# Side-chain swaps in a nanobody against a Bacteroidota DUF1573 protein

Target, a DUF1573 domain-containing protein from Bacteroidota: MTPNSPISTGEGDAPVTPVGPTTNMTFDEMTFDFGTVNDGEKVRHAYKFKNTGNEPLIISNATGSCGCTVPQWPQDPIAPGATGEIMVEFDSKNKPGRQTKTVTITANTNPVTTRLTITGEVAGGAAVQ

Starting binder, a 122-residue nanobody: QVQLVESGGGVVQAGGSLRLSCAASGSNVYIYDMAWYRQAPGNVRRLVAAIIVFDGRANYEDSVRGRFTISRDNAENTVSLQMNSLKPEDTAIYYCNVKYLDLSTGKAKESWGQGTQVTVSS

Modelled complex:
Amino acid sequence: MTPNSPISTGEGDAPVTPVGPTTNMTFDEMTFDFGTVNDGEKVRHAYKFKNTGNEPLIISNATGSCGCTVPQWPQDPIAPGATGEIMVEFDSKNKPGRQTKTVTITANTNPVTTRLTITGEVAGGAAVQ
Amino acid sequence: QVQLVESGGGVVQAGGSLRLSCAASGSNVYIYDMAWYRQAPGNVRRLVAAIIVFDGRANYEDSVRGRFTISRDNAENTVSLQMNSLKPEDTAIYYCNVKYLDLSTGKAKESWGQGTQVTVSS
Repeated sequence: MTPNSPISTGEGDAPVTPVGPTTNMTFDEMTFDFGTVNDGEKVRHAYKFKNTGNEPLIISNATGSCGCTVPQWPQDPIAPGATGEIMVEFDSKNKPGRQTKTVTITANTNPVTTRLTITGEVAGGAAVQ
Repeated sequence: QVQLVESGGGVVQAGGSLRLSCAASGSNVYIYDMAWYRQAPGNVRRLVAAIIVFDGRANYEDSVRGRFTISRDNAENTVSLQMNSLKPEDTAIYYCNVKYLDLSTGKAKESWGQGTQVTVSS
């Protein structure tokens, strides 16, 4: 499941518009191809970014498209011009064949969501379904 | 730095409600996270609820989910905790917490309120 918008606990389900200043989060790369790994291997990749705007960058959440894809993100604000990374781990156990997974990041940017992709081949699978 | 003014604590019967409020003030700061913690006698201070300022995303400890609601005033840096269906185990000192960036130094900092007593009698 890949949620694209956070749910507010306030009055109803209003569209998410960031309160206060916004900035820009610019990634070196947004898609990582891990090539080929064996079934059961864990793939770790750091998606490096820079705060290219003029306001502090706040990341409120990052979530993977499946439980097999687990992101970690900075908890403190990232100052203008400073860098950071989103560490993503993909667990290939019992997932043979071509795999494409996403991580959705929520931050004080426009738009508030940014999508990263991790993709590659997991060896040891049976014939293609 | 950020100054915090808490209000709304008191004594209430089980099943009752209270609303805590915390006003944050400060110059040259960017407040990004506002929260309520509580400390029961003999225990460590624990998170009750937190809200992220830019998107209103809220998180709750399991024991209060569905009963407590954290909210932030759109106009200013005021965070509130609506506490419904109160139970004796909710008895604690409740502390307001904010996390902010000190814009003069670029460093992340925290401020704590002095705490407000909530007592729920059976």

All structures and binding effects described here come from computation, not measurement. Numbering is sequential along each chain and follows no antibody scheme.

The starting binder covers target strand residues Ser60, Asn61, Thr106 and Ala107, together with nearby proline-rich loops. Its CDR1 tyrosines lie against target Pro21, Pro56, Ile58 and Pro77, CDR2 spans the strands, and CDR3 reaches target Pro56. Each mutant is built on and compared with the reference, the best design up to that point.

## Ala58Pro

Binder Ala58, in CDR2, has no persistent target contact. With proline there, the complex is predicted to form more readily, and this mutant becomes the reference.

The pose shifts, and the Pro58 backbone hydrogen-bonds to that of target Glu11. Binder Tyr32 gains target Ile7 and binder Asp33 hydrogen-bonds to target Ser8, while binder Tyr30 and Arg57 lose target Pro21 and Asn61, respectively. Proline may stiffen the backbone in a shape that suits the target's N-terminal stretch.

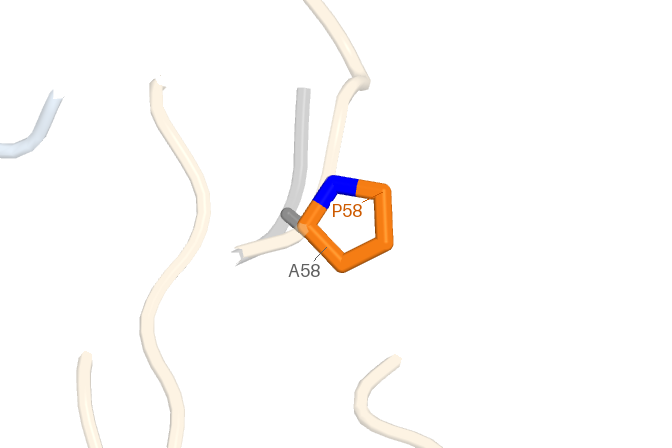
Ala58Pro, with the old binder laid onto the new pose and no target residue near enough to draw; close-ups show old side chains in gray, new ones in orange and target residues in blue. Only one of the repeated predictions is pictured each time, with dashes for its possible hydrogen bonds; the description keeps to bonds found in a majority of the models.

## Phe54Tyr

Binder Phe54, in CDR2, nestles among target Pro18, Ile58, Ser60, Ala107 and Asn108, with a backbone hydrogen bond to Val19. Predicted affinity for the tyrosine variant goes down sharply.

No reliable pose emerges. The enclosed site probably lacks room or a bonding partner for the added hydroxyl.

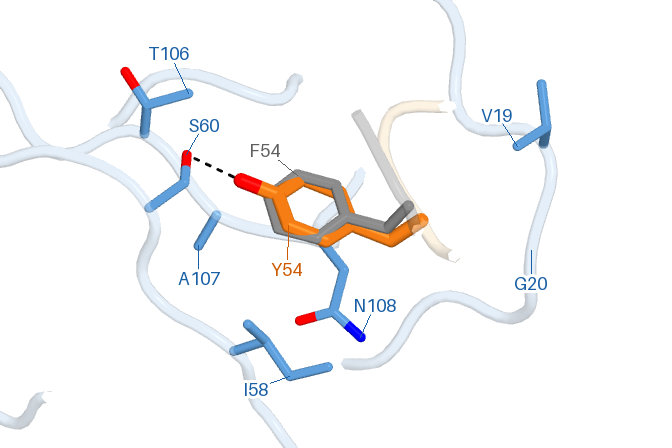
Phe54Tyr with target Val19, Ile58, Ser60, Ala107 and Asn108.

## Tyr30Arg + Lys109Arg

Binder Tyr30 (CDR1) rests on target Pro56 and Ile58, while Lys109 (CDR3) grazes target Met1, Thr2 and Pro3. This form of the binder is expected to grip the target far less tightly.

Its placement is uncertain. Trading an aromatic ring for a charge on a nonpolar patch is a plausible cost, but neither swap is tested alone.

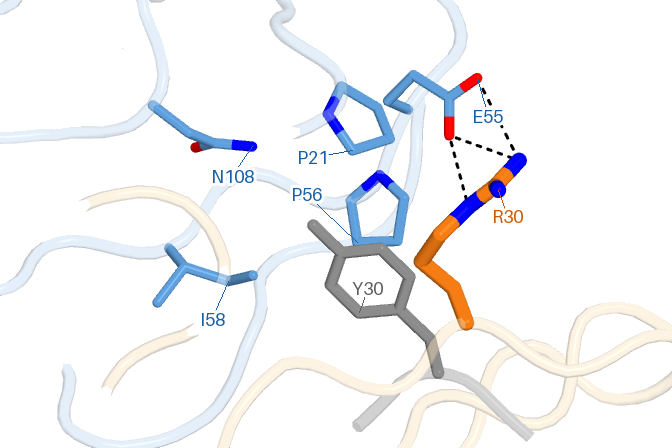
Tyr30Arg with target Pro21, Pro56 and Ile58.

## Lys99Tyr

Binder Lys99, in CDR3, lies along target Pro3, Ser5 and Ile7, hydrogen-bonding to Ser5 and the Pro6 backbone. After the swap, the modelled binder holds on much more loosely than the reference does.

The complex has no well-defined geometry. A rigid ring probably cannot reproduce lysine's combination of a flexible chain and a hydrogen-donating tip.

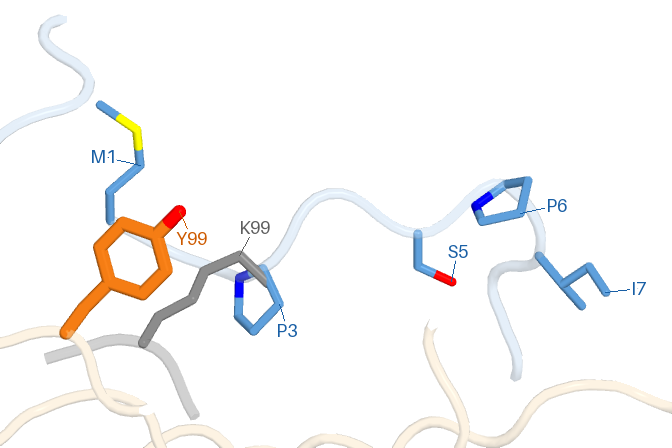
Lys99Tyr with target Pro3, Ser5, Pro6 and Ile7.

## Arg57Val + Glu110Asp

Binder Arg57 (CDR2) runs along target Gly10 and Gly12 through Pro15, hydrogen-bonding to the Gly12 backbone. Binder Glu110 (CDR3) touches target Pro3 and hydrogen-bonds to Ser5 and the backbones of Met1 and Asn4. Should both swaps be adopted, the target is predicted to be held far more weakly.

No dependable arrangement is found. Both side chains become shorter, so lost reach at either position could be responsible.

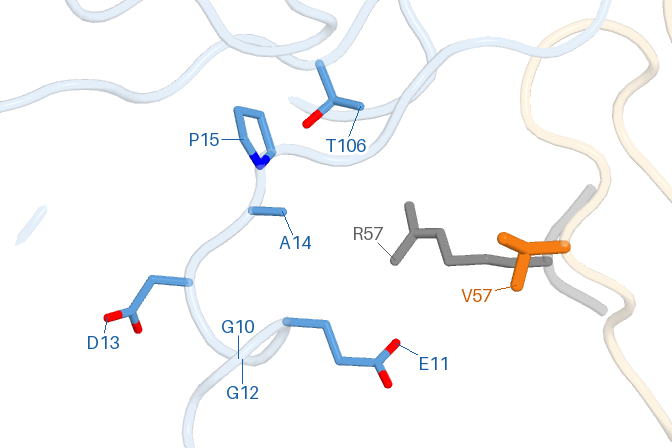
Arg57Val with target Gly10, Gly12, Asp13, Ala14 and Pro15.

## Lys99Leu + Lys109Phe

Binder Lys99 bonds to target Ser5 and Pro6, whereas Lys109 only brushes the target's N-terminus. With both replaced, the computed complex forms much less readily.

The binder finds no clear position. Leucine, like tyrosine, lacks the amine of Lys99, which may matter, although Phe109 could also contribute.

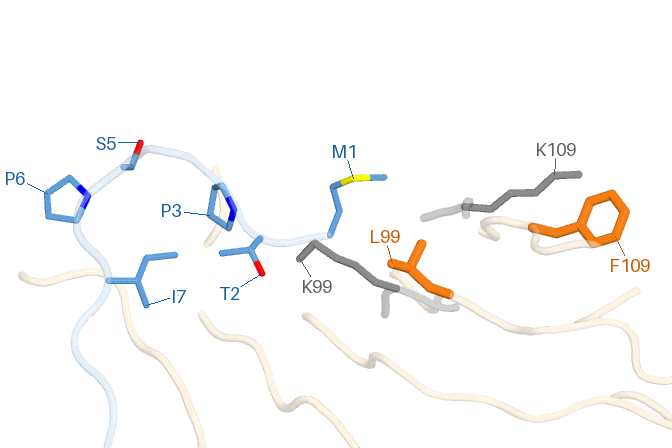
Lys99Leu + Lys109Phe with target Met1, Pro3, Ser5, Pro6 and Ile7.

## Ala50Val + Arg57Thr

In CDR2, binder Ala50 just reaches target Ser8, and Arg57 follows the target loop from Gly10 to Pro15. Predicted affinity for this variant drops steeply.

The pose is unresolved. Threonine, like valine at 57, may be too short to follow that loop, but crowding by Val50 cannot be excluded.

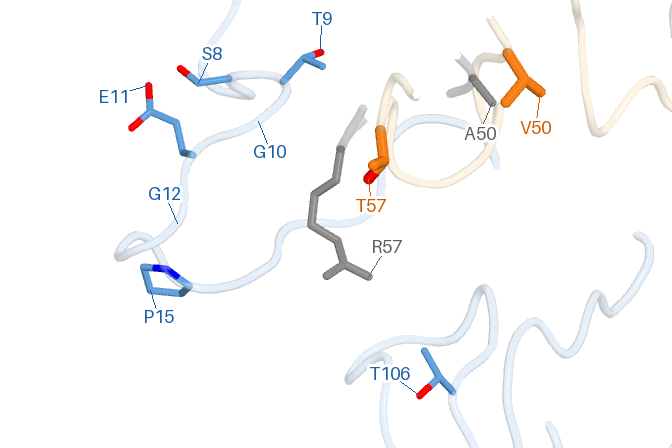
Ala50Val + Arg57Thr with target Ser8, Gly10, Gly12 and Pro15.

## Asp55Val + Glu110Met

Binder Asp55 (CDR2) lightly touches target Ala14, Pro15, Ser60 and Thr106, and Glu110 bonds to the target's N-terminal residues. The doubly swapped form grips much less tightly in the prediction.

No trustworthy pose results. Each swap replaces a carboxylate with a nonpolar group, and their effects cannot be separated.

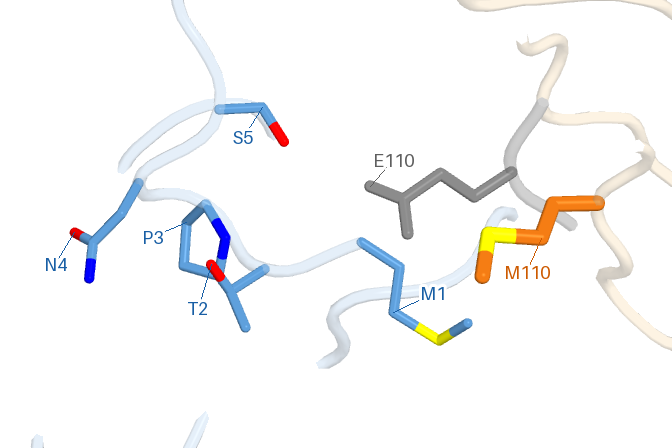
Glu110Met with target Met1, Pro3, Asn4 and Ser5.

## Val53Leu + Lys109Tyr

Binder Val53 (CDR2) skims target Val19, and Lys109 skims target Met1 through Pro3. After these swaps, the binder is expected to hold on far more loosely than the reference does.

The new side chains cannot be placed reliably. The slight original contacts do not explain so large a loss.

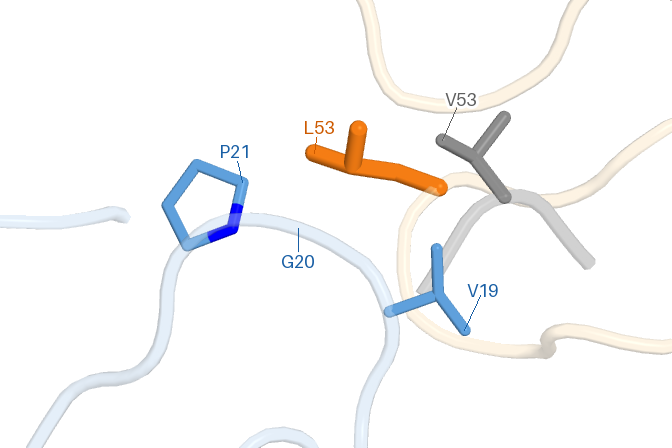
Val53Leu with target Val19, Gly20 and Pro21.

## Tyr32His + Ile52Val

Binder Tyr32 (CDR1) sits against target Ile7, Ile58 and Pro77, and Ile52 (CDR2) against target Ile7, Ser8 and Ser60. With both swaps, the target is held much more weakly in the model.

The binding geometry is uncertain. Both replacements are smaller, and either might leave a gap near target Ile7.

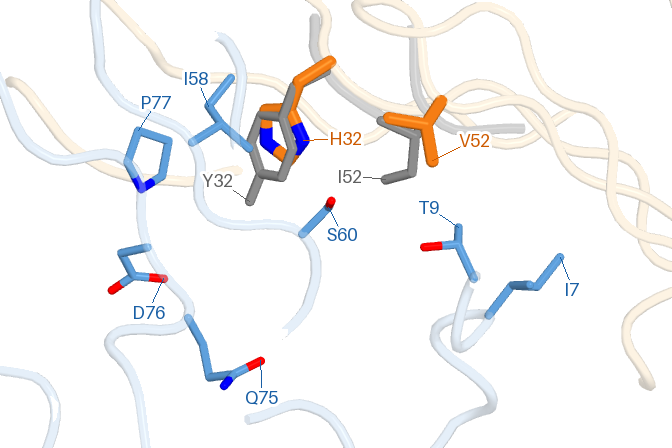
Tyr32His + Ile52Val with target Ile7, Ile58, Ser60 and Pro77.

## Glu110Thr

Binder Glu110 hydrogen-bonds to target Met1, Asn4 and Ser5. With threonine in its place, the complex is predicted to form less readily.

Thr110 keeps no lasting contact. Binder Tyr32 also loses target Ile7, and binder Asp33 its bonds to target Ser8. This suggests that the long, acidic glutamate helps position the whole N-terminal stretch.

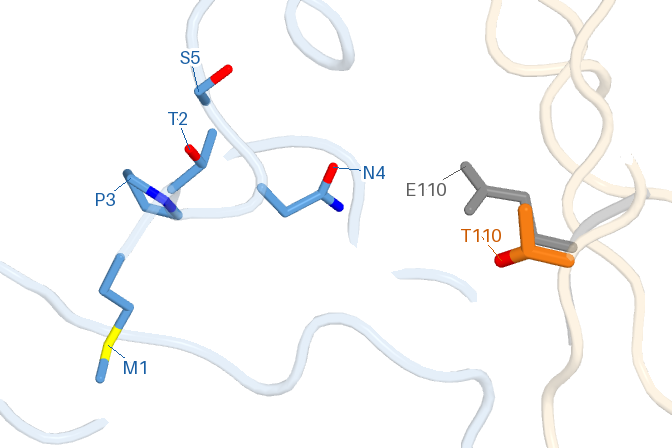
Glu110Thr with target Met1 through Ser5.

## Tyr32Phe

Binder Tyr32 contacts target Ile7, Ile58 and Pro77. Predicted affinity for the phenylalanine variant falls a long way.

No credible pose remains. Phenylalanine, like histidine, lacks the phenolic hydroxyl, so that group may matter. Tyr32 shows no hydrogen bond to the target, however, and its contacts leave the loss unexplained.

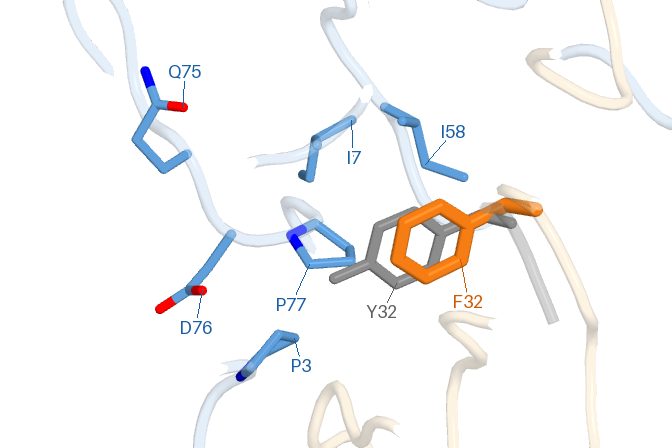
Tyr32Phe with target Ile7, Ile58, Asp76 and Pro77.

## Asp55Asn

Binder Asp55 makes only glancing contact with target Ala14, Pro15, Ser60 and Thr106. The asparagine form is computed to grip far less tightly.

Its pose is indeterminate, and such light contacts offer no explanation. Asparagine and valine both remove the negative charge, which might help shape CDR2.

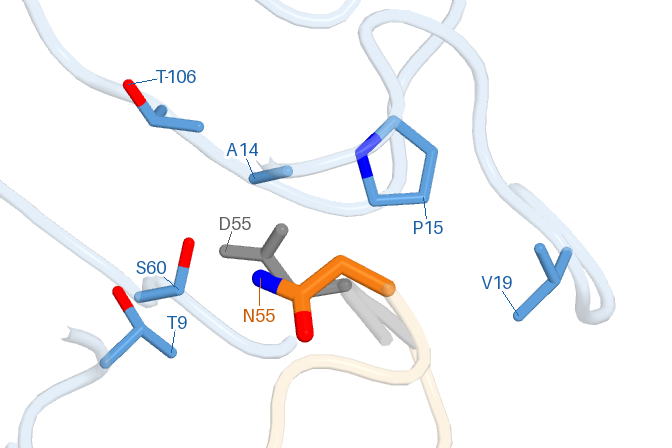
Asp55Asn with target Ala14, Pro15, Ser60 and Thr106.

## Ala108Met + Lys109Leu

In CDR3, binder Ala108 fits against target Pro3 and Asp76, and Lys109 lies at the edge of the target's N-terminus. After both swaps, the predicted hold is much looser than that of the reference.

The model settles on no convincing pose. Methionine may overfill the space at 108. Every mutant replacing Lys109 also fares poorly, but each carries a second swap.

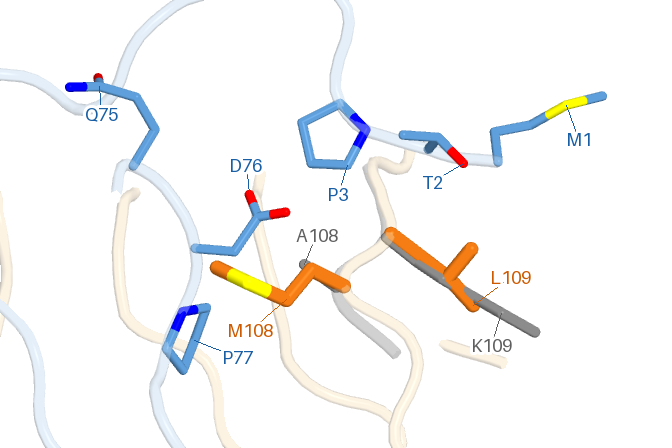
Ala108Met + Lys109Leu, laid onto the earlier design's pose, with target Met1, Pro3, Asp76 and Pro77.

## Glu110Arg

Binder Glu110 lies against target Pro3 amid its hydrogen bonds to Met1, Asn4 and Ser5. Should arginine be adopted, the target is expected to be held more weakly.

Arg110 makes no stable contact. Binder Asp33 loses its bonds to target Ser8, and binder Arg57 loses target Pro15. Glutamate's reach and charge together seem to matter, since none of the four replacements offers both.

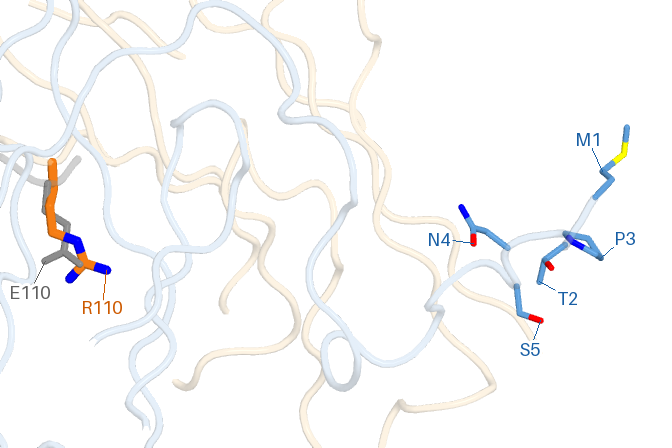
Glu110Arg with target Met1 through Ser5.

## Leu101Met

Binder Leu101, in CDR3, rests on target Pro56 and Pro77. With methionine, the modelled complex forms more readily, and this mutant, which retains Pro58, becomes the reference.

Met101 keeps both prolines and adds target Ala79. Binder Ala108 gains target Pro77, while binder Arg57 no longer lies against target Gly12. The longer, unbranched side chain probably covers this nonpolar surface more fully.

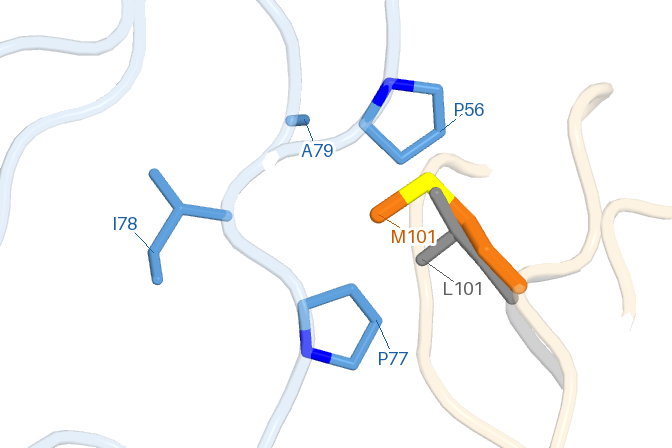
Leu101Met with target Pro56, Pro77, Ile78 and Ala79.

## Pro58Thr + Gly106Asn

Binder Pro58 shares a backbone hydrogen bond with target Glu11, and Gly106 (CDR3) scarcely reaches target Ala79. Predicted affinity goes up, and both swaps are kept.

The pose shifts again. Asn106 settles against target Ala79, while Thr58 only grazes target Thr9 and Gly10. Binder Tyr30 regains target Pro21 and hydrogen-bonds to its backbone, and binder Arg57 returns to target Asn61. The contacts with target Ile7 and Ser8 made by binder Tyr32 and Asp33 disappear. Better seating on the folded domain may outweigh those losses, though neither swap can be credited alone.

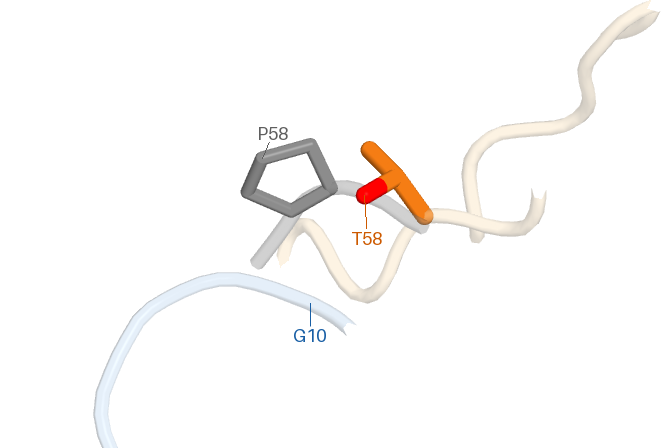
Pro58Thr with target Gly10.

## The final design and what the target favors

The best design carries Ala58Thr + Leu101Met + Gly106Asn relative to the start. It is predicted to bind far better than the starting nanobody, with a confidently modelled interface.

Final binder: QVQLVESGGGVVQAGGSLRLSCAASGSNVYIYDMAWYRQAPGNVRRLVAAIIVFDGRTNYEDSVRGRFTISRDNAENTVSLQMNSLKPEDTAIYYCNVKYMDLSTNKAKESWGQGTQVTVSS

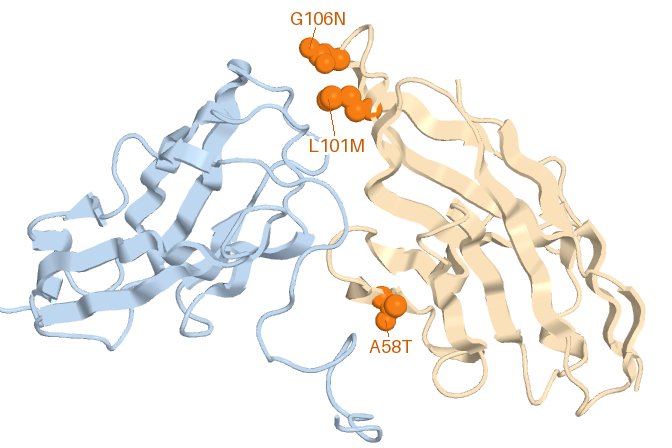
The final complex, with the target in pale blue, the binder in pale orange and side chains that differ from the start as orange spheres.

The predictions favor aromatic and nonpolar cover for the target's prolines and Ile58. Binder Phe54 sits among target Ile58, Ser60 and Thr106 through Asn108, and bonds to the Val19 backbone. Binder Tyr30 covers target Pro21 and Pro56 and hydrogen-bonds to Pro21 and Asn108, while binder Tyr32 covers target Ile58 and Pro77. Flexible methionine at binder 101 suits target Pro56, Pro77 and Ala79, supported by binder Leu103, Asn106 and Ala108.

The target's strand surface takes mixed chemistry. Binder Asp55 hydrogen-bonds to target Ser60, binder Ile52 rests against that serine, and the long binder Arg57 spans target Ser60 and Asn61.

The predictions disfavor even the conservative binder swaps Phe54Tyr, Tyr32Phe and Asp55Asn, as well as replacing Lys99 or Glu110. Those swaps were all tested in the Pro58 pose, and Lys99 and Glu110 are not among the final interface contacts, so their roles may depend on pose. Overall, the predictions favor preserving the aromatic residues and Asp55 while extending CDR3 contact toward target Ala79.